Edits to an antibody Fv against a cupin type-2 domain-containing protein

The target is a cupin type-2 domain-containing protein, or possibly one domain of it.

Target sequence: MHTARVGTGTRRRAPVPNGPTAEVLVPAGAFEQVAVLHVELPPGAALPEHDHGASQIALIPVAGTVELGHDGKSRTLSAGSVAHIATGERVTLANPGTEPASLMVVASPPEFAGRLESWPEA

Starting Fv: VH: EVQLQQSGAELVRPGASVKLSCTASGFTSNDASMHWVKQRPEQGLEWIGRIIPKVSLTRYAPKFQDKATITADTSSNTAYLQLSSLTSEDTAVYYCTRDWGFPFFGLGYWGQGTTLTVSS VL: DIQMTQTTSSLSASLGDRVTISCRASQDIKLTLNWYQQKPDGTVKLLIYYSLLLHSGVPSRFSGSGSGTDYSLTISNLEQEDIATYFCQQDKHLPLTFGGGTKVEIK

Co-folded model of the target and the binder:
């Protein structure tokens, strides 16, 4: 069994303007099947279209709202919602609001979490 | 210490097939896409496609869907580009490339290129 | 598909000159533009990603700018080693697409 709290690990920022920040809560090495990240999108953040490598993603809003885009269509998500993003599926993610958005992100297999090690500390 | 080492030059006849290889070393993450790019003499660069090696998931540019097959062997960190039904239009230099981080960071690592000549 | 256009196929400049290379996308690519240098020996390197960020080890005389559909690469003080062909490439949508290249030569 593993537990973690937001704010106890290293927080890193994507090296792009107004980039999201992330903290690894359940690291890839802890369990073979899943990793868990906390992600914060600042107001106005917009990620271009991307996939998550070999990982599927469960994207779980905790606070604020985000817009999740796929195939030119978008949905607004907030706390109580979940989105599943399949392996290789390309999405956009944005916070067009005026408040930060807080998300939990579950990756399986967990290798997506390792990509954050290339991000500078926030 | 990050390297993409490509296989040597090829001379083949029209109608044949060829399989080019690209071996990655020195990377700390195994979760990256491997891409192939074509450059004909005096022409620009054309993206052929990419593979996510761990799950063998491919995407191709539409013009290459019936020409190219991209595969990978994760145990040897090697990606392959197979080209079929070769014609003179396939004479080109072929590059393998790899992204270097999160998406939209560009193709940060390039192999040395493999020259393919299709001649009767 | 997003078409990338570099209307200048070649240019000549003197050592020390400021050189600007233009690139246009067929639609708004939201800064997802990369620049590559191809040396005469065929070696390709990433110079700039996300329209303006320098890749590791790239000299500060290189810079990128632009937004929307119009982007530029600038070499502020042209050096002998900058003889190369420069390609832009969009990273907004698959398939990835490149401009036709701009060859830079020293007079």
């Amino acid at each position: 069994m593993h537990t973690a709290r937001v704010g106890t690990g290293t927080r890193r920022r994507a090296p792009v303007p107004n980039g999201p920040t992330a903290e690894v809560l359940v690291p890839a090495g802890a369990f073979e099947q899943v990793a868990v990240l906390h992600v914060e999108l600042p107001p106005g953040a917009a990620l271009p279209e991307h996939d998550h490598g070999a990982s599927q993603i469960a994207l779980i809003p905790v606070a604020g709202t985000v817009e999740l885009g796929h195939d030119g269509k978008s949905r607004t998500l907030s706390a109580g919602s979940v989105a599943h993003i399949a392996t290789g599926e390309r999405v956009t993610l944005a916070n067009p609001g005026t408040e930060p958005a807080s998300l939990m992100v579950v990756a399986s297999p967990p290798e997506f979490a390792g990509r954050l090690e290339s991000w500078p500390e926030a | 210490e990050v390297q993409l080492q490509q296989s040597g030059a090829e001379l083949v006849r029209p109608g044949a097939s060829v399989k080019l290889s690209c071996t990655a070393s020195g990377f700390t993450s195994n979760d990256a896409s491997m891409h192939w790019v074509k450059q004909r003499p005096e022409q620009g660069l054309e993206w052929i496609g990419r593979i996510i090696p761990k799950v063998s998931l491919t995407r191709y540019a539409p013009k290459f869907q019936d020409k190219a097959t991209i595969t990978a062997d994760t145990s040897s960190n090697t990606a392959y580009l197979q080209l079929s039904s070769l014609t003179s239009e396939d004479t080109a230099v072929y590059y393998c490339t790899r992204d270097w981080g999160f998406p939209f960071f560009g193709l940060g690592y390039w192999g040395q290129g493999t020259t393919l000549t299709v001649s009767s | 598909d997003i078409q990338m256009t570099q209307t200048t196929s070649s240019l000549s400049a003197s050592l020390g000159d400021r050189v600007t290379i233009s690139c246009r996308a067929s639609q708004d690519i939201k800064l997802t533009l990369n620049w590559y240098q191809q040396k005469p020996d065929g070696t390709v390197k990433l110079l700039i990603y996300y329209s303006l960020l320098l890749h590791s080890g790239v000299p500060s005389r290189f810079s990128g700018s632009g937004s929307g559909t119009d982007y530029s690469l600038t070499i502020s003080n042209l050096e002998q080693e900058d003889i190369a062909t420069y390609f832009c490439q969009q990273d907004k949508h698959l398939p990835l697409t490149f401009g036709g290249g701009t060859k830079v030569e020293i007079k």

All structures and outcomes described here are computed predictions, not measurements, and may not reflect real binding.

The first trial is H:I52S, in CDR-H2, and binding to the target drops sharply, per the model. (H: and L: mark the binder's heavy and light chains, each numbered sequentially, and residues without a prefix are the target's.) In the parent, meaning the best design so far, H:I52 rests against the loop residues G53 and A54. The serine variant cannot be placed on the target with confidence, so its contacts are unknown. Glycine and alanine offer little side chain of their own, and the binder probably has to supply the nonpolar bulk here.

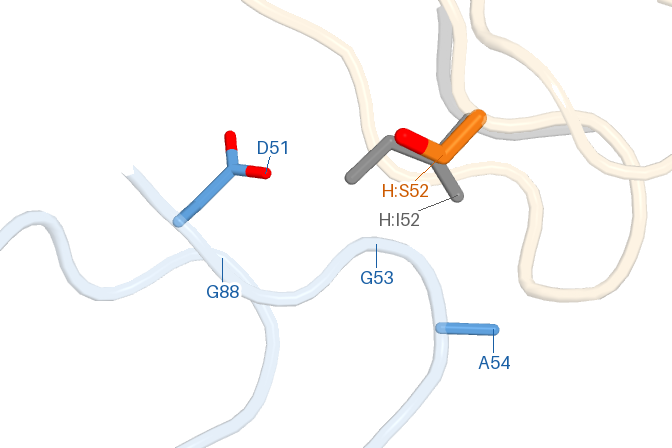
H:I52S laid onto the parent's pose near D51, G53, A54 and G88, with the old side chain gray, the new one orange and target residues blue. In every panel, a dashed line is a polar contact in that particular model; the discussion ignores those that don't recur across predictions.

With L:L94F in place in CDR-L3, the binder is predicted to match the parent. Leucine and phenylalanine both lie against R90, whose long side chain can accept either an aliphatic or an aromatic neighbor. Elsewhere, L:T32 leaves P48 and L:H93 loses its hydrogen bond to E49. The larger side chain brings no net benefit, and the edit is not kept.

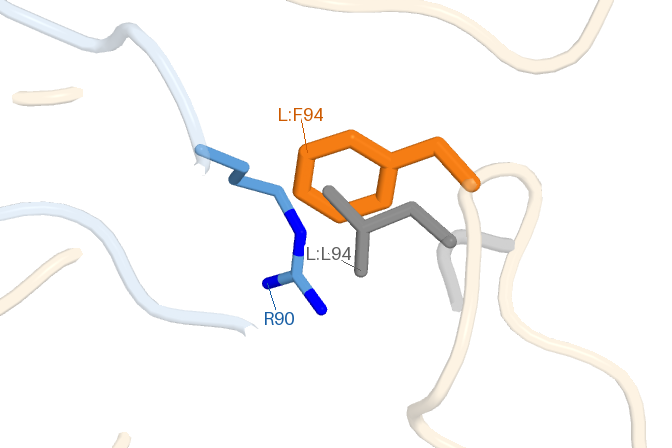
L:L94F beside R90.

For H:F102M, in CDR-H3, predicted binding is steady. The parent's phenylalanine sits against H50, F112 and W119, and methionine reaches the same residues, while the backbone of neighboring H:G101 gains a hydrogen bond to R115. A flexible nonpolar side chain can apparently stand in for a ring at this aromatic patch. The parent is unchanged.

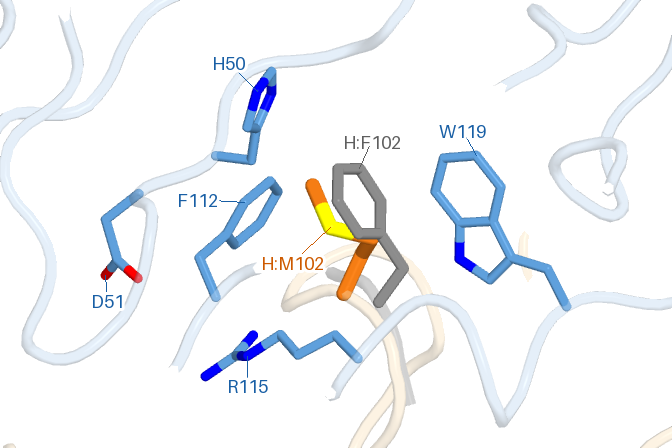
H:F102M with H50, D51, F112, R115 and W119.

H:F102K, compared with the parent, is predicted to reduce affinity for the target. Lysine gives up the contacts with H50, F112 and W119 and finds no lasting replacement. H:F104 picks up L47, but H:V55 comes away from A54. Since lysine is about as long and flexible as methionine, the likely problem is its charge, which is costly to bury among aromatic rings.

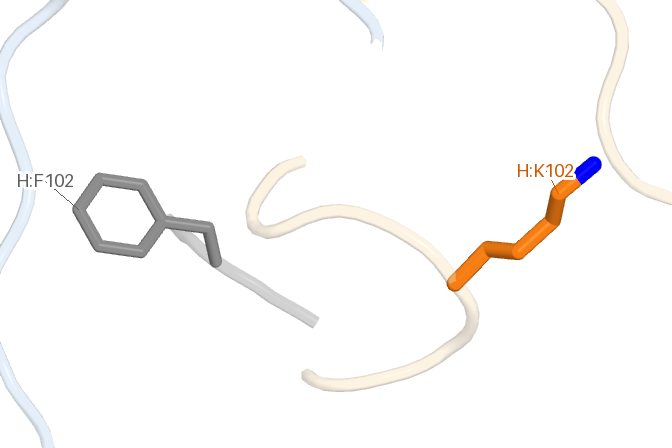
H:F102K, with the parent laid onto the new pose and no target residue near enough to be drawn.

The predicted result for H:F102Y is a neutral change. Tyrosine does not reproduce the fit against H50 and F112, and only grazes S118 and W119. The contacts do not explain why this loss costs so little. Tyrosine does share a large, uncharged and mostly nonpolar character with phenylalanine and methionine, which may be what counts. The parent keeps H:F102.

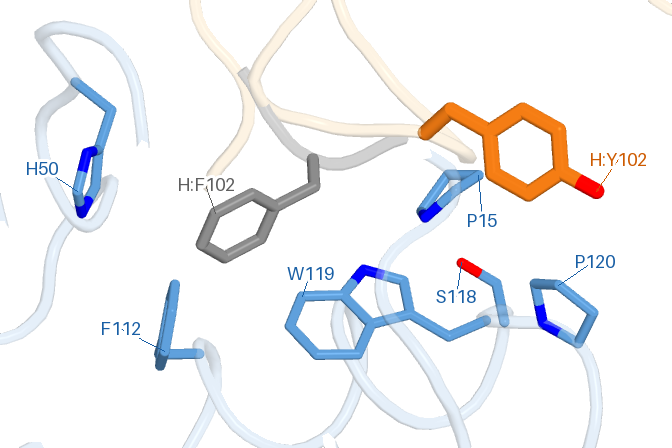
H:F102Y with P15, H50, F112, S118, W119 and P120.

If H:D31Y is introduced into CDR-H1, the binder is expected to be a looser partner for the target. The aspartate hydrogen-bonds to the backbone of A54, touches E111, and holds the helix residue R115 through a salt bridge and a backbone hydrogen bond. Tyrosine leans against E111 and R115 but makes none of these polar links. H:K54 also loses its packing with E111, and H:F102 with H50. Bulk seems a poor substitute for a small carboxylate here.

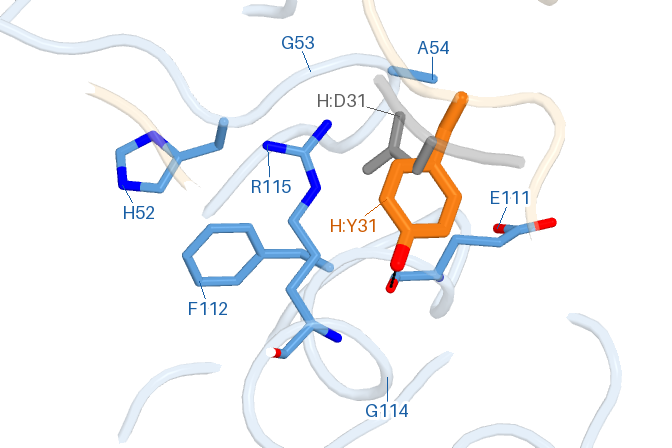
H:D31Y with H52, G53, A54, E111, F112, G114 and R115.

The next trial is L:Y50S, in CDR-L2, and modelled binding drops. The tyrosine lies against V16 and P17, a nonpolar stretch near the target's N-terminus, whereas serine makes no persistent contact. A salt bridge appears between L:D91 and R90 but does not make up the difference. Aromatic rings pack well against proline and valine, and losing that surface plausibly contributes to the decline.

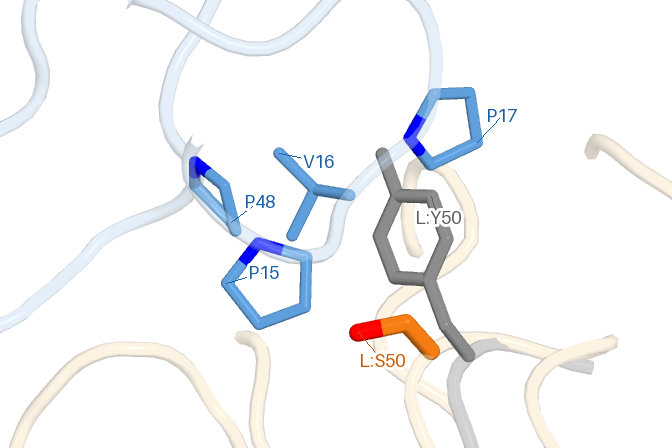
L:Y50S with P15, V16, P17 and P48.

With L:H93S in CDR-L3, the binder appears in the model to perform like the parent. The histidine's hydrogen bond to E49 is lost, and serine merely brushes R90. L:D91 again forms a salt bridge with R90, while H:F104 leaves P48. Either these changes offset one another or the histidine contributes little. The edit is not carried forward.

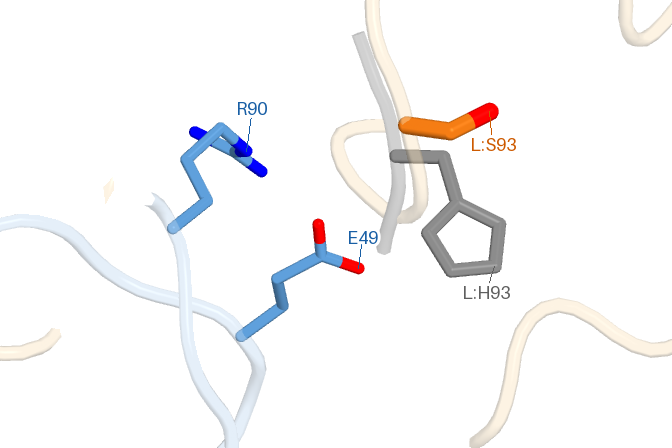
L:H93S with E49 and R90.

For H:F105S, in CDR-H3, predicted binding is higher. The phenylalanine rests on P15, while the serine instead hydrogen-bonds to R90. The light chain's contacts change too: L:D91 forms a salt bridge with R90, and L:K92 settles against E49 and forms a salt bridge with it. In exchange, L:H93 loses its hydrogen bond to E49, and H:D31 loses both polar links to R115. The smaller, polar side chain may let the two CDR3 loops engage E49 and R90 more closely, so the gain need not come from the serine's own bond alone. This variant becomes the parent.

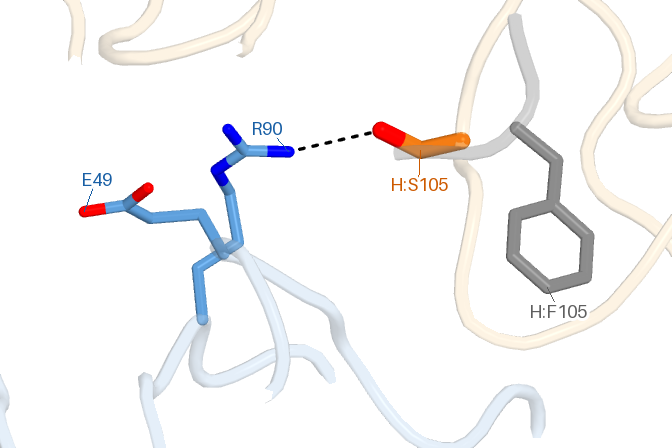
H:F105S with E49 and R90, the earlier binder laid onto the new pose.

Relative to this parent, L:K92D in CDR-L3 is predicted to weaken affinity. The lysine lies along E49, pairs with its charge, and hydrogen-bonds to R90 through its own backbone. Aspartate retains only a glancing contact with E49. The edit puts like charges where opposite charges were, which probably accounts for the result.

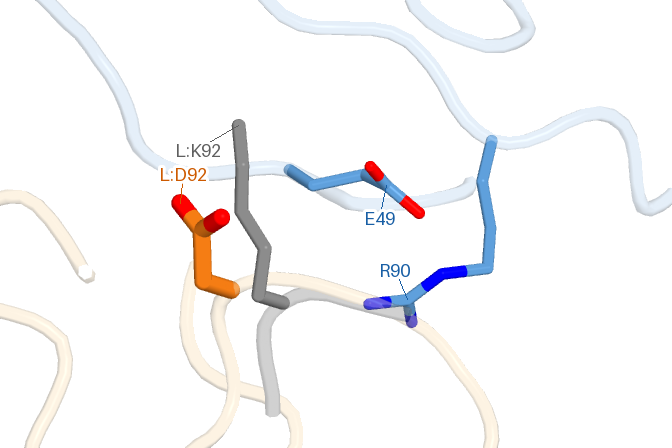
L:K92D with E49 and R90.

L:Y50F is a predicted setback. Phenylalanine touches V16, P17 and P48 just as tyrosine does in the current parent, so the local contacts do not explain the outcome. The differences lie in CDR-L3, where L:K92 loses its hold on both E49 and R90, and L:H93 regains its hydrogen bond to E49. The hydroxyl may help position the light chain indirectly. Neither serine's hydroxyl alone nor phenylalanine's ring alone replaces tyrosine.

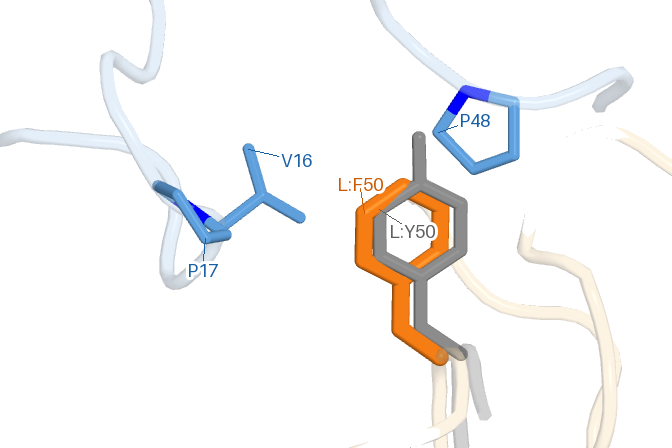
L:Y50F with V16, P17 and P48.

If L:K92E is introduced, the target is expected to find the binder a much looser partner. The lysine's salt bridge to E49 and backbone hydrogen bond to R90 give way to slight contact with each, and L:D91 loses its own backbone hydrogen bond to R90. Glutamate is closer to lysine in length than aspartate is, yet it fares worse. Both results point to a negative charge being unwelcome opposite E49.

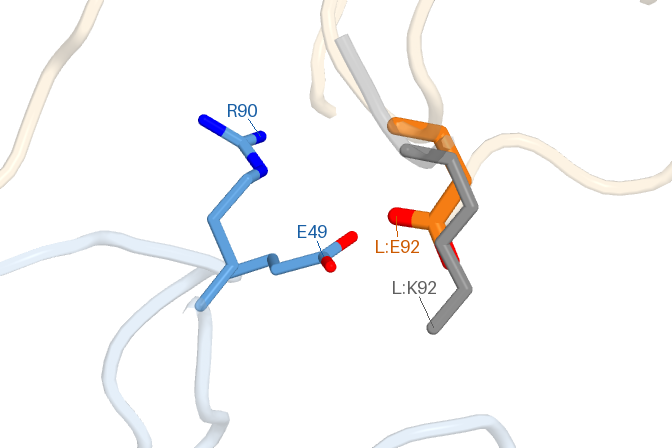
L:K92E with E49 and R90.

In the trial of L:L53Y, in CDR-L2, binding falls steeply, per the model. The leucine only skims P15, V16 and P17, while tyrosine makes a firmer contact with P17. At the same time, L:K92 loses its packing against E49 and its backbone hydrogen bond to R90. The larger ring may shift the light chain away from its better contacts, though the changes seen hardly account for so large a decline.

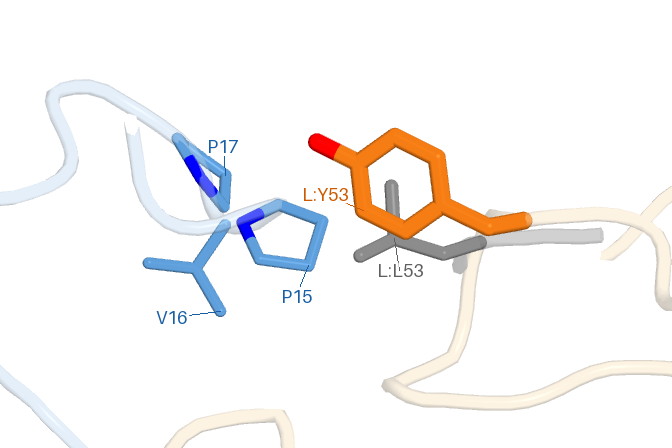
L:L53Y with P15, V16 and P17.

With H:F102H in place, the binder is predicted to underperform the parent by a wide margin. In this parent the phenylalanine nestles among H50, H52, F112, R115, L116 and W119, and its backbone hydrogen-bonds to W119. Histidine touches only P15 and W119. H:P103 also leaves L47 and P48, and L:K92 no longer lies against E49. New links from H:D31 to R115, H:F104 to L47 and L:H93 to E49 do not compensate. Taken with the methionine, tyrosine and lysine variants, made on the earlier parent, this suggests that the position needs hydrophobic bulk more than aromaticity.

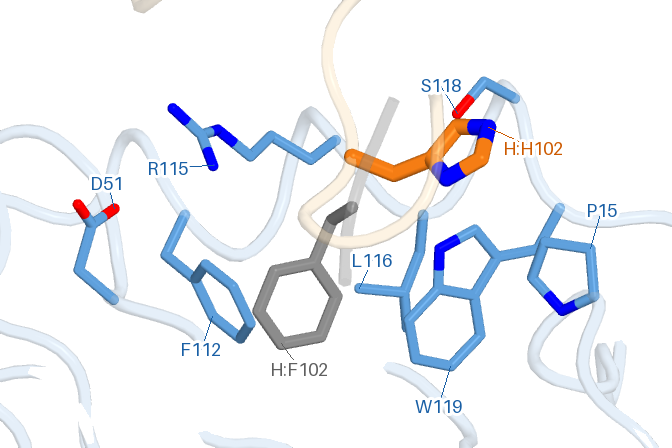
H:F102H with P15, D51, F112, R115, L116, S118 and W119.

For L:D91N, in CDR-L3, computed binding is lower. The aspartate holds R90 with a salt bridge and a backbone hydrogen bond, while asparagine, similar in shape but uncharged, has no stable contact with the target. The effect spreads to H:F102, which leaves H50, H52 and F112 and meets P15. H:D31 regains its salt bridge to R115 and L:H93 its hydrogen bond to E49. The negative charge probably helps to fix the pose as a whole.

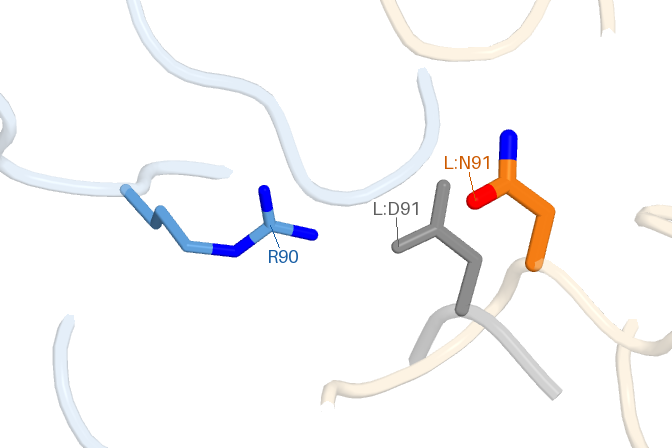
L:D91N beside R90.

H:L57Y, in CDR-H2, is predicted to reduce affinity compared with the parent. Leucine rests on T87, whereas tyrosine meets the adjacent G88, and L:K92 loses its packing against E49. The longer, rigid side chain may fit this loop less well than a compact aliphatic one.

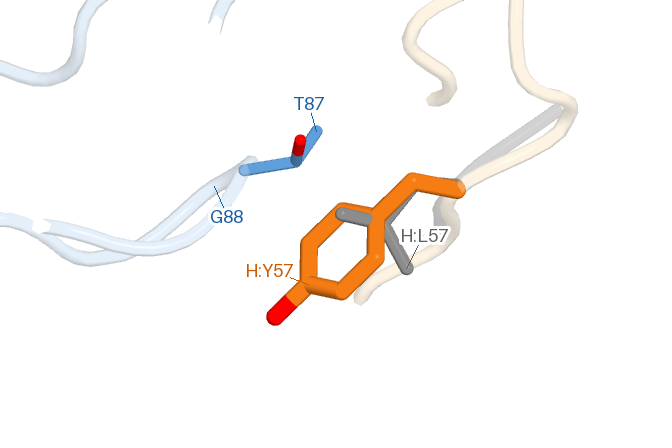
H:L57Y with T87 and G88.

L:L96F, in CDR-L3, is a predicted improvement. The leucine has no consistent contact with the target, but phenylalanine reaches R90, and H:D31 recovers its salt bridge and backbone hydrogen bond to R115. H:K54 loses its packing with E111 while keeping the salt bridge, and H:F104 leaves P48. L:D91 loses its salt bridge to R90 but retains the backbone hydrogen bond. An aromatic face is a good partner for arginine, and this added contact plausibly helps to outweigh the losses. The edit is kept.

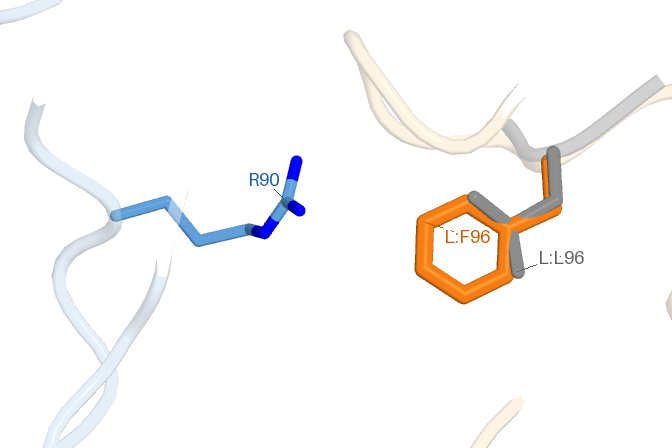
L:L96F beside R90.

The best design overall carries H:F105S and L:L96F. It is predicted to bind far better than the starting Fv, and its interface is modelled with confidence.

Final Fv: VH: EVQLQQSGAELVRPGASVKLSCTASGFTSNDASMHWVKQRPEQGLEWIGRIIPKVSLTRYAPKFQDKATITADTSSNTAYLQLSSLTSEDTAVYYCTRDWGFPFSGLGYWGQGTTLTVSS VL: DIQMTQTTSSLSASLGDRVTISCRASQDIKLTLNWYQQKPDGTVKLLIYYSLLLHSGVPSRFSGSGSGTDYSLTISNLEQEDIATYFCQQDKHLPFTFGGGTKVEIK

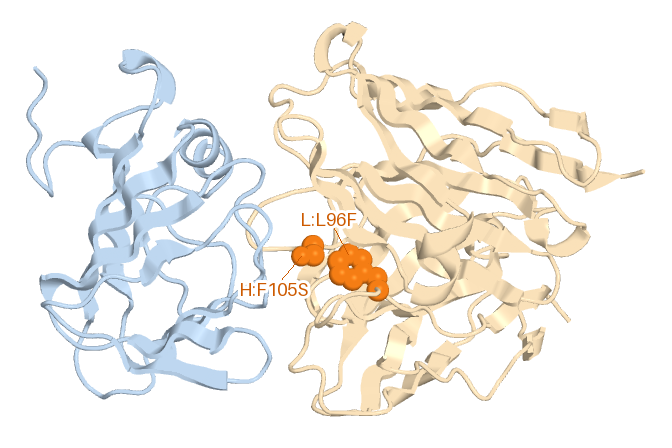
The final complex, with the target pale blue, the binder pale orange and the side chains that differ from the start shown as orange spheres.

The predictions favor a binder that surrounds R90 and pairs with E49. R90 takes a hydrogen bond from the small polar H:S105, backbone hydrogen bonds from L:D91 and L:K92, and nonpolar cover from L:L94 and L:F96, with phenylalanine also tolerated in place of L:L94. E49 calls for the positive charge of L:K92. Aspartate is preferred to asparagine at L:D91, although its salt bridge is absent from the final design. L:H93 can give way to serine, at least in the starting Fv.

On the heavy-chain side, the predictions favor a large, mostly nonpolar residue at H:F102, facing H50, F112 and W119. Phenylalanine serves, and methionine and tyrosine match it in the starting Fv. They also favor the carboxylate of H:D31 beside A54 and R115, and aliphatic side chains at H:I52, against G53 and A54, and at H:L57, against T87. In the light chain, L:Y50 is best left as tyrosine beside V16 and P48. H:K54, H:V55, H:P103 and H:F104 also contact the target but are untested.

The edits to avoid, on these predictions, are an acidic residue at L:K92, lysine or histidine at H:F102, serine at H:I52, and tyrosine at H:D31, H:L57 or L:L53. Added bulk helps at L:L96, where it brings a side chain within reach of R90, but gives no predicted benefit at the positions tried that already touch the target.